# Reading a minibinder interface on a TfuA-like protein

The starting design is a 93-residue minibinder that lays its third strand alongside a strand of the target, a TfuA-like core domain-containing protein from Methanomicrobiales. Its first helix, second strand and loops cover the neighboring surface.

Target sequence: MRRLNVVVFIGPSLDLATAGSILPDAVFLPPVKRGAAAATENADVMVIIDGVFFQNEAVGHRELLGVMKSGVKVYGSSSMGALRASELDTLGMIGVGKIYHQYKSGEIIADDEVGLVYDTETGMALSEPMVNMRASFSKALEKSVITKEEEASLLKACKAIYYPDRTYRRVIRDADIAADTKERLLSWIKDNAVDQKRLDAIECLNVVRALL

Starting design: DDDDDFDDDPDDPRRRLLLKLVRIGRKIRRERIAENGDDDDDGDGDYDLDLDLSDIKKYLSPEEYENVKKLLDKKHGRVHFRFSPFQIEIEVE

A model of the two together, with the target as the first chain:
Amino acid sequence: MRRLNVVVFIGPSLDLATAGSILPDAVFLPPVKRGAAAATENADVMVIIDGVFFQNEAVGHRELLGVMKSGVKVYGSSSMGALRASELDTLGMIGVGKIYHQYKSGEIIADDEVGLVYDTETGMALSEPMVNMRASFSKALEKSVITKEEEASLLKACKAIYYPDRTYRRVIRDADIAADTKERLLSWIKDNAVDQKRLDAIECLNVVRALL
Amino acid sequence: DDDDDFDDDPDDPRRRLLLKLVRIGRKIRRERIAENGDDDDDGDGDYDLDLDLSDIKKYLSPEEYENVKKLLDKKHGRVHFRFSPFQIEIEVE
């Protein structure tokens, strides 16, 4: 059986120890920058999880189309990968995960949904992306911790907060909901927050693992 | 009671220091944009900011200063920020 060469662009969405346990023979590279996908040689499968969102350095649609035309299978999830897959899936890119489907359906539109503050030395996020908060509040609704009206108020408060300032404490403080609900939700979040970027990255790597 | 202190995580001191540095970098960015006389022009573009300890000292308590100094002295005494509408990167250099 021929071994497939897998390259994964990843950073804050999933730790390398977990990623390596799923795909031990994959090459893991930092969040994708413009030119990096095209410059990668000998890939059979390319997985885009994380990327840089700076205007001059974000991986472009033409670059990814070129990679796919060369015969590389391109997967995307979680962050930059989910956004690009939602834009290019009709042209052959393969989107995986809840965030990809949310972009594809129009449930989320803005790039700031995945936006965050990133420590380049450790590869860790320092802020909470709105897509994770959406997932956490959806779980809170499902578990009857909050009502549908309260969920809407929390998402409105989150949207009004500039992305680097988004934390559970700040969003819950600012939401137009009762004080006892704020206290209950803040306590519940400590053990129940959903890291949707992480879940989607794991799902994507397992989809790729199944090809090998 | 400042919003800056609302979200401290006492169990991760590196994260707390880096978030403090991000808040300081954002303040300095705003001040430098304001000094150019046009607060309206520059909300949406990328912005690079490279600072040393002398640039940030006035924003730090004495305890914070010592912790930041220790952090920066492990490298070359600088912190670099890249700001965009959707991402901030911080790097100790």

Binder I88 and I90 make backbone hydrogen bonds with target L116, Y118 and T120, while binder R14, R26 and R82 form salt bridges. All structures and binding outcomes here are computed, not measured. Swaps always name binder residues, and each design is built on and compared with the incumbent, the best so far.

## The paired strand and its flanks

The short version for D7G/E91P: likely worse binding. D7 hydrogen-bonds to target T167, and E91 grazes target T120. The variant has no reliable pose, so its contacts are unknown, though proline lacks the backbone NH that strands use for pairing.

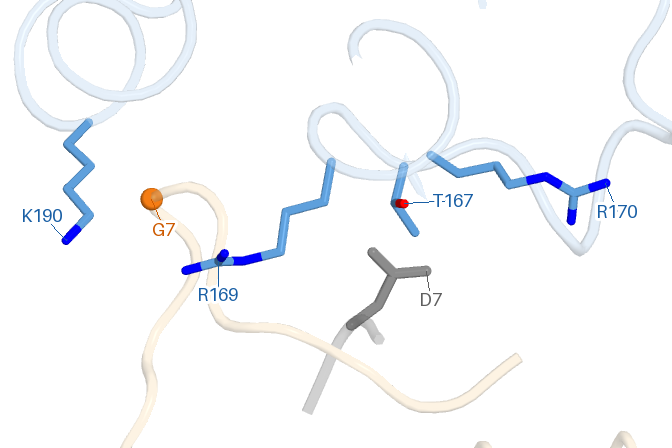
D7G overlaid on the starting pose near target T167 and R169, with the old side chain gray, the new residue orange and target residues blue. Throughout, dashed lines are the polar contacts of just the one model drawn; a bond that most other predictions lack is treated as absent in the text.

Modelling F83D/F86L suggests poorer binding. Position 83 stays peripheral. L86 still packs against target D111 and D112 and adds target F53, but loses the backbone bond to target L116, which may fray the strand pairing.

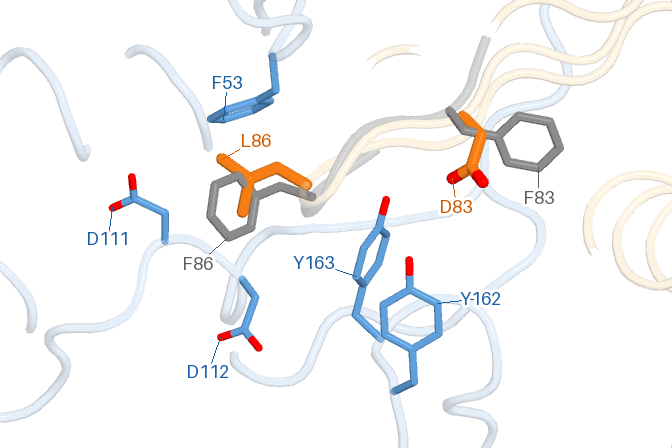
F86L and F83D with target F53, D111, D112 and Y162.

In the D7T/L18Q/E89G variant, the predicted interaction is greatly weakened, and no dependable pose emerges. In the incumbent, L18 lies against target D119 and L126, and E89 against target F54, Y118 and T120. A polar glutamine and a bare glycine plausibly give up that packing.

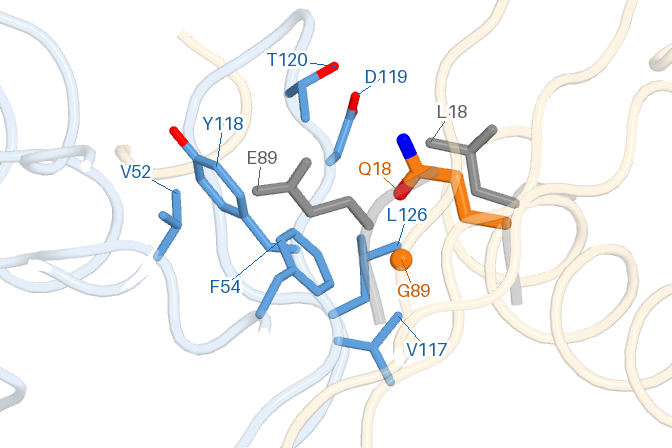
E89G and L18Q overlaid on the starting pose near target F54, Y118 and L126.

If the binder undergoes K75I/R82I/E89F, its complex is expected to form less readily. K75 only brushes target E121, but R82 makes a salt bridge to target E57 that isoleucine cannot. The pose is uncertain, leaving the fit of F89 unknown.

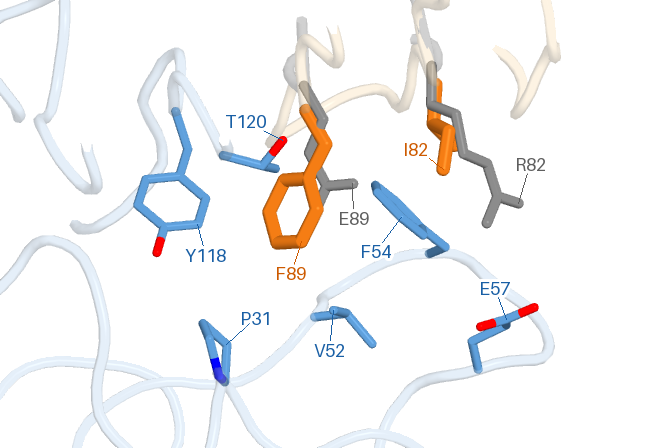
E89F and R82I with target F54, E57 and Y118.

It seems from the prediction that R14H/F86W/E89D is roughly inconsequential for binding, so the incumbent stays. H14 gives up the salt bridges to target D119 and E121. W86 keeps the backbone bond and adds packing on target F53, while D89 retains its predecessor's partners. Gains and losses may cancel.

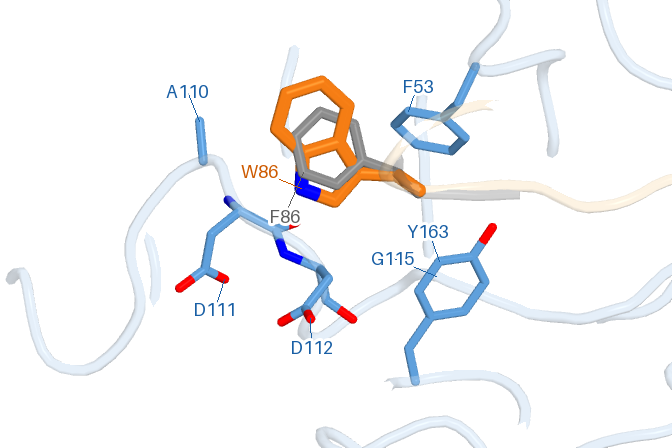
F86W with target F53, D111 and D112.

Probably, D7Y/R26F/I88L leaves the binder holding the target less tightly in the model. Y7 loses the hydrogen bond to target T167. On the helix, F26 trades the salt bridge with target D165 for packing on target P164, which L88 no longer reaches. Any of these could contribute.

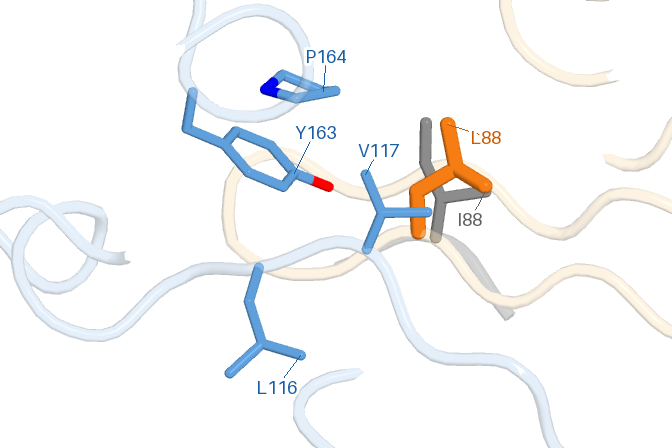
I88L with target V117, Y163 and P164.

## Around the target's aromatic residues

The short version for G43R/E89Q: likely much better binding. This design becomes the incumbent. Where loop residue G43 has no lasting contact, R43 rests against target Y162. Q89 keeps its packing and hydrogen-bonds to target Y118, while binder Q87 gains a bond to the backbone of target G51. Both swaps make an acidic binder less negative, which may suit this carboxylate-rich surface, but their contributions cannot be separated.

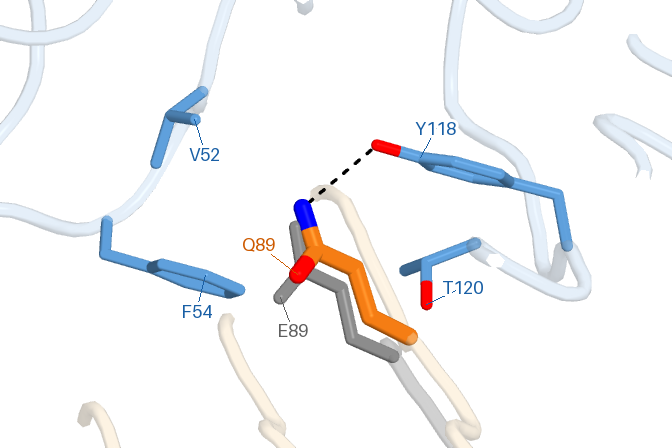
E89Q with target F54, Y118 and T120.

Modelling F83A/Q87V/Q89E suggests far poorer binding. A83 remains marginal. V87 packs among the target's aromatic rings but cannot replace glutamine's hydrogen bonds to the backbone of target G51 and F53. E89 keeps the bond to target Y118, so any cost there may come from its restored charge.

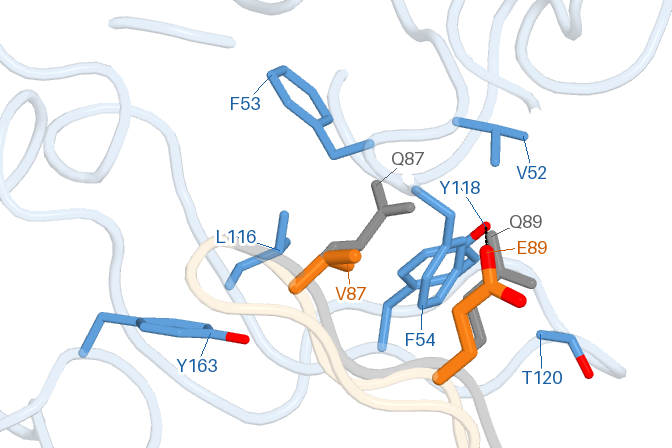
Q87V and Q89E with target F53, F54 and Y118.

In the F83A/I90M/E91D variant, the computed interaction is weakened. A83 still just grazes target F54, and D91 gains a hydrogen bond to target T120. M90 preserves strand pairing but loses packing on target D119, and binder R14 loses its bridge to target E121. Flexible methionine may fit less snugly than isoleucine.

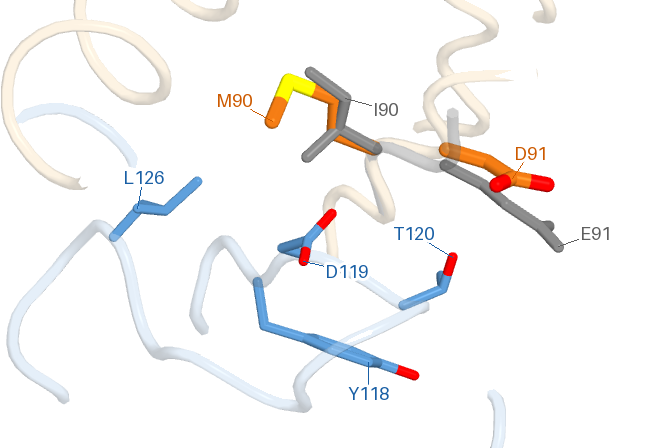
I90M and E91D with target Y118, D119 and T120.

If the binder undergoes R15E/R43L/I90V, its complex is predicted to form less readily. On the helix, E15 loses a hydrogen bond to the backbone of target A125. L43 leaves target Y162, and the shorter V90 no longer packs on target D119. Each swap thus removes a contact.

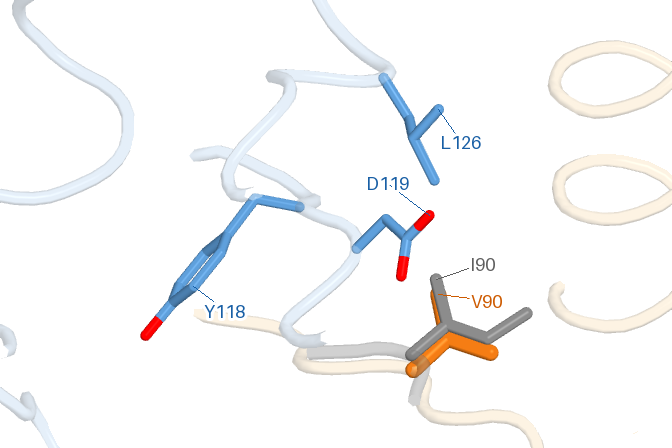
I90V with target Y118, D119 and L126.

## The helix and the loops

It seems that R26V/F83M is unfavorable to predicted binding. M83 is as peripheral as F83, whereas V26 loses the salt bridge to target D165 and most packing on target Y162 and P164. Binder R29 picks up a hydrogen bond to target Y162, but losing arginine's reach and charge at 26 probably outweighs it.

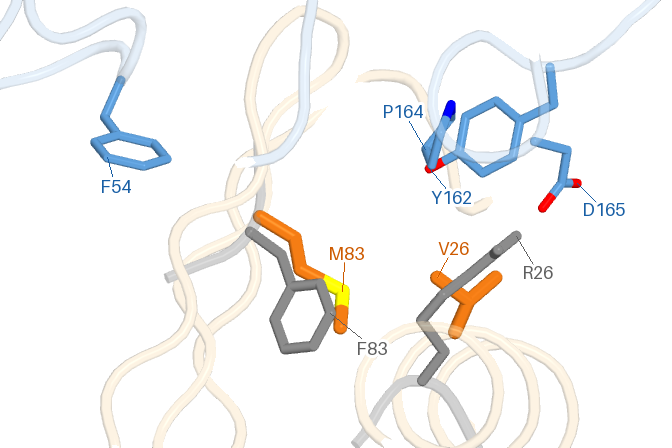
R26V and F83M with target F54, Y162, P164 and D165.

Probably, R26E/S84Y/I90L leaves the modelled binder attached far less tightly. E26 faces target D165 with a like charge, and L90 loses packing on target D119. Bulky Y84 adds contacts with target V52 and E57, but binder D46 leaves target Q55 and sits near the negative target E57. Repulsion at two sites is a plausible cause.

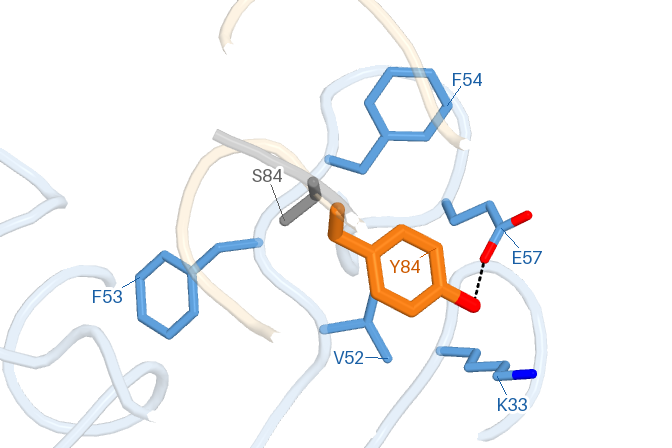
S84Y with target V52, F54 and E57.

The short version for D46E/F86H/E91T: likely better binding. All three swaps join the incumbent. E46 keeps the contacts with target F54 and Q55. H86 retains ring packing and strand pairing while adding a hydrogen bond to the backbone of target D112, and T91 bonds to target T120. Binder S84 also gains a bond to the backbone of target F53. Together, these polar contacts may explain the gain.

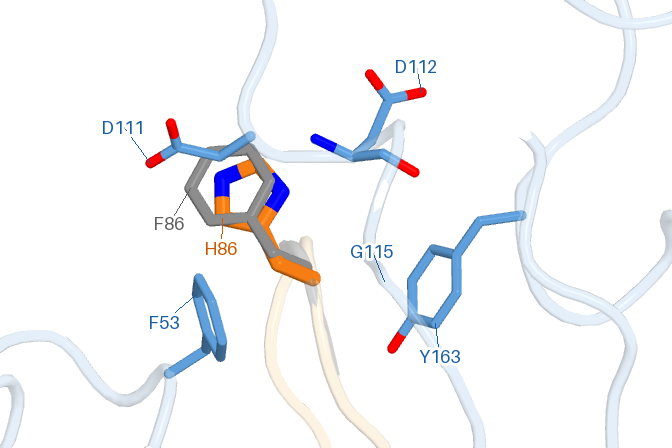
F86H with target F53, D111 and D112.

Modelling R26V/E46V suggests poorer binding. V26 packs on target Y162 and P164 but surrenders the bridge to target D165, which binder R30 takes over. V46 loses target Q55 and only skims target F54. The substitute bridge apparently does not offset these losses.

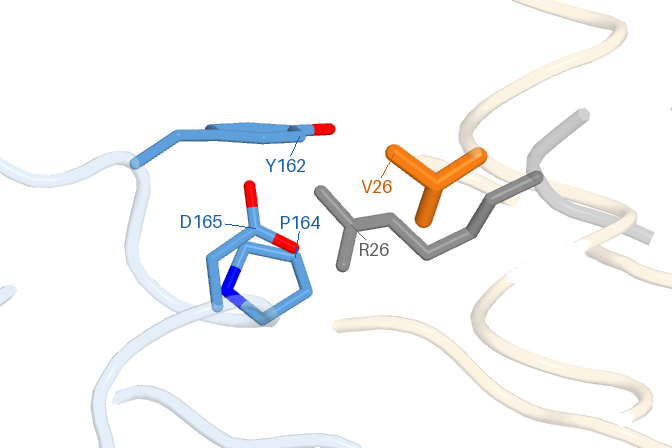
R26V with target Y162, P164 and D165.

In the R15Q/I88V variant, the predicted interaction is weakened. Q15 adds target L126 to its packing on target M124, and V88 adds target Y163. However, binder H86 loses its backbone bond to target L116, and binder R26 leaves target P164. The cost may lie with these neighbors.

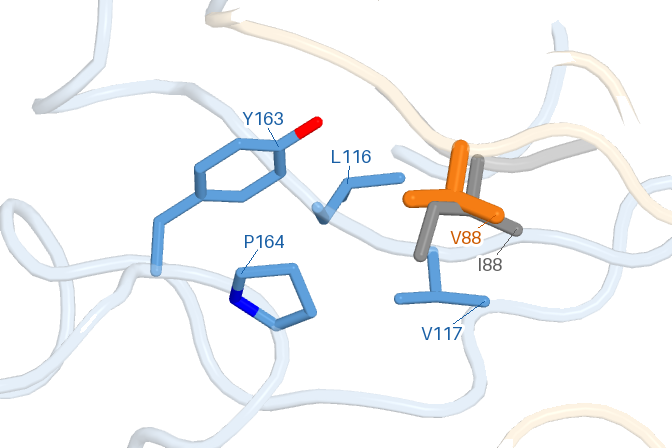
I88V with target V117, Y163 and P164.

If the binder undergoes L19A/E46R, its complex is expected to form less readily. The small A19 hardly reaches target L126. R46 makes a salt bridge with target E57 but abandons target F54 and Q55. One new charge pair seems insufficient to replace that packing and hydrogen bonding.

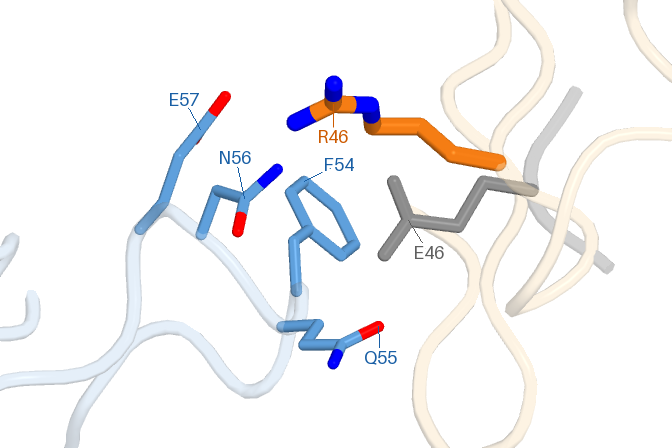
E46R with target F54, Q55 and E57.

It seems that R29H/R82K is unfavorable to computed binding. H29 loses only a glancing contact with target Y162, and K82 keeps both target F54 and the bridge to target E57. These direct contacts explain little, although binder R15, V22 and R26 each lose some packing.

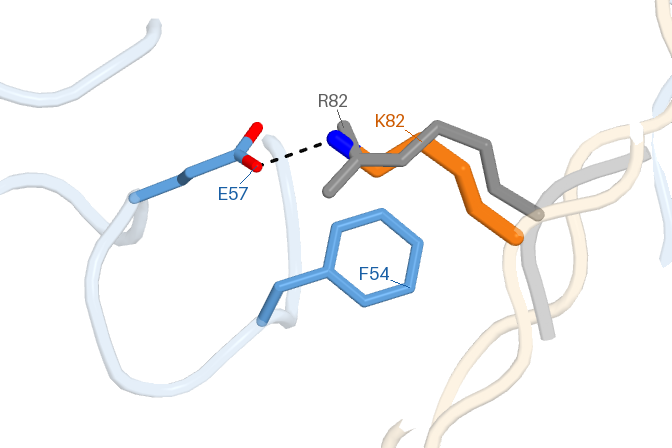
R82K with target F54 and E57.

Probably, F6G/R15V leaves the binder gripping less tightly in the model. V15 still packs on target M124, as R15 does. Loop residue F6 lies against target L186 and K190 in this incumbent, and glycine has no ring to cover them, making it the likelier cause.

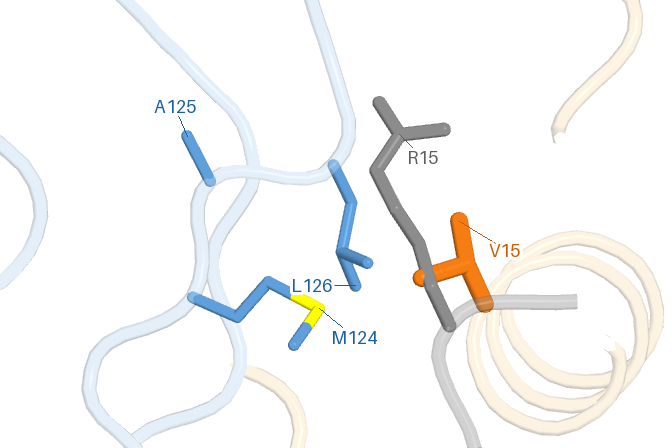
R15V with target M124, A125 and L126.

## What this target wants

The best design carries G43R/D46E/F86H/E89Q/E91T. It has a confidently modelled interface and is predicted to bind far better than the start.

Final design: DDDDDFDDDPDDPRRRLLLKLVRIGRKIRRERIAENGDDDDDRDGEYDLDLDLSDIKKYLSPEEYENVKKLLDKKHGRVHFRFSPHQIQITVE

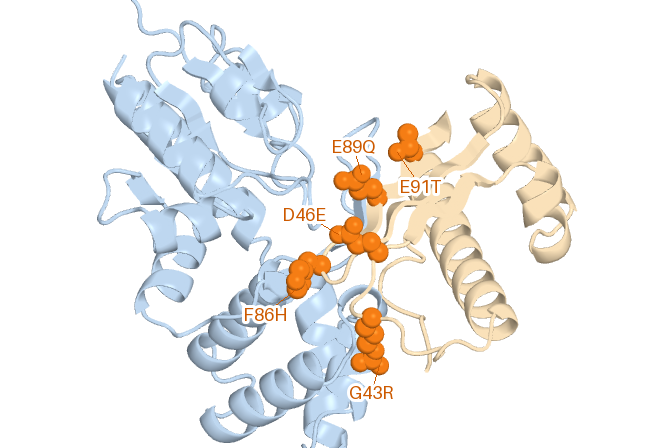
The whole final complex, with the target pale blue, the binder pale orange and side chains that differ from the start as orange spheres.

Every design combines swaps, so preferences at single positions are inferences. The predictions favor intact pairing of binder residues 86 to 90 with target L116, Y118 and T120. Along that stretch they favor a hydrogen-bonding ring at 86, isoleucines at 88 and 90, and glutamines at 87 and 89, followed by threonine at 91.

Around the strand, they favor binder arginines at 26 and 82 for target D165 and E57, and at 43 for target Y162. Binder E46 suits target F54 and Q55, a small serine suits binder position 84, and binder F6, L18 and L19 supply hydrophobic packing. The salt bridges of binder R14 appear more negotiable.

The predictions argue against an acid facing target D165, glycine or proline in the paired strand, and trimming side chains that pack. Even conservative swaps call for checking the neighbors, since a contact gained locally can come with others lost nearby.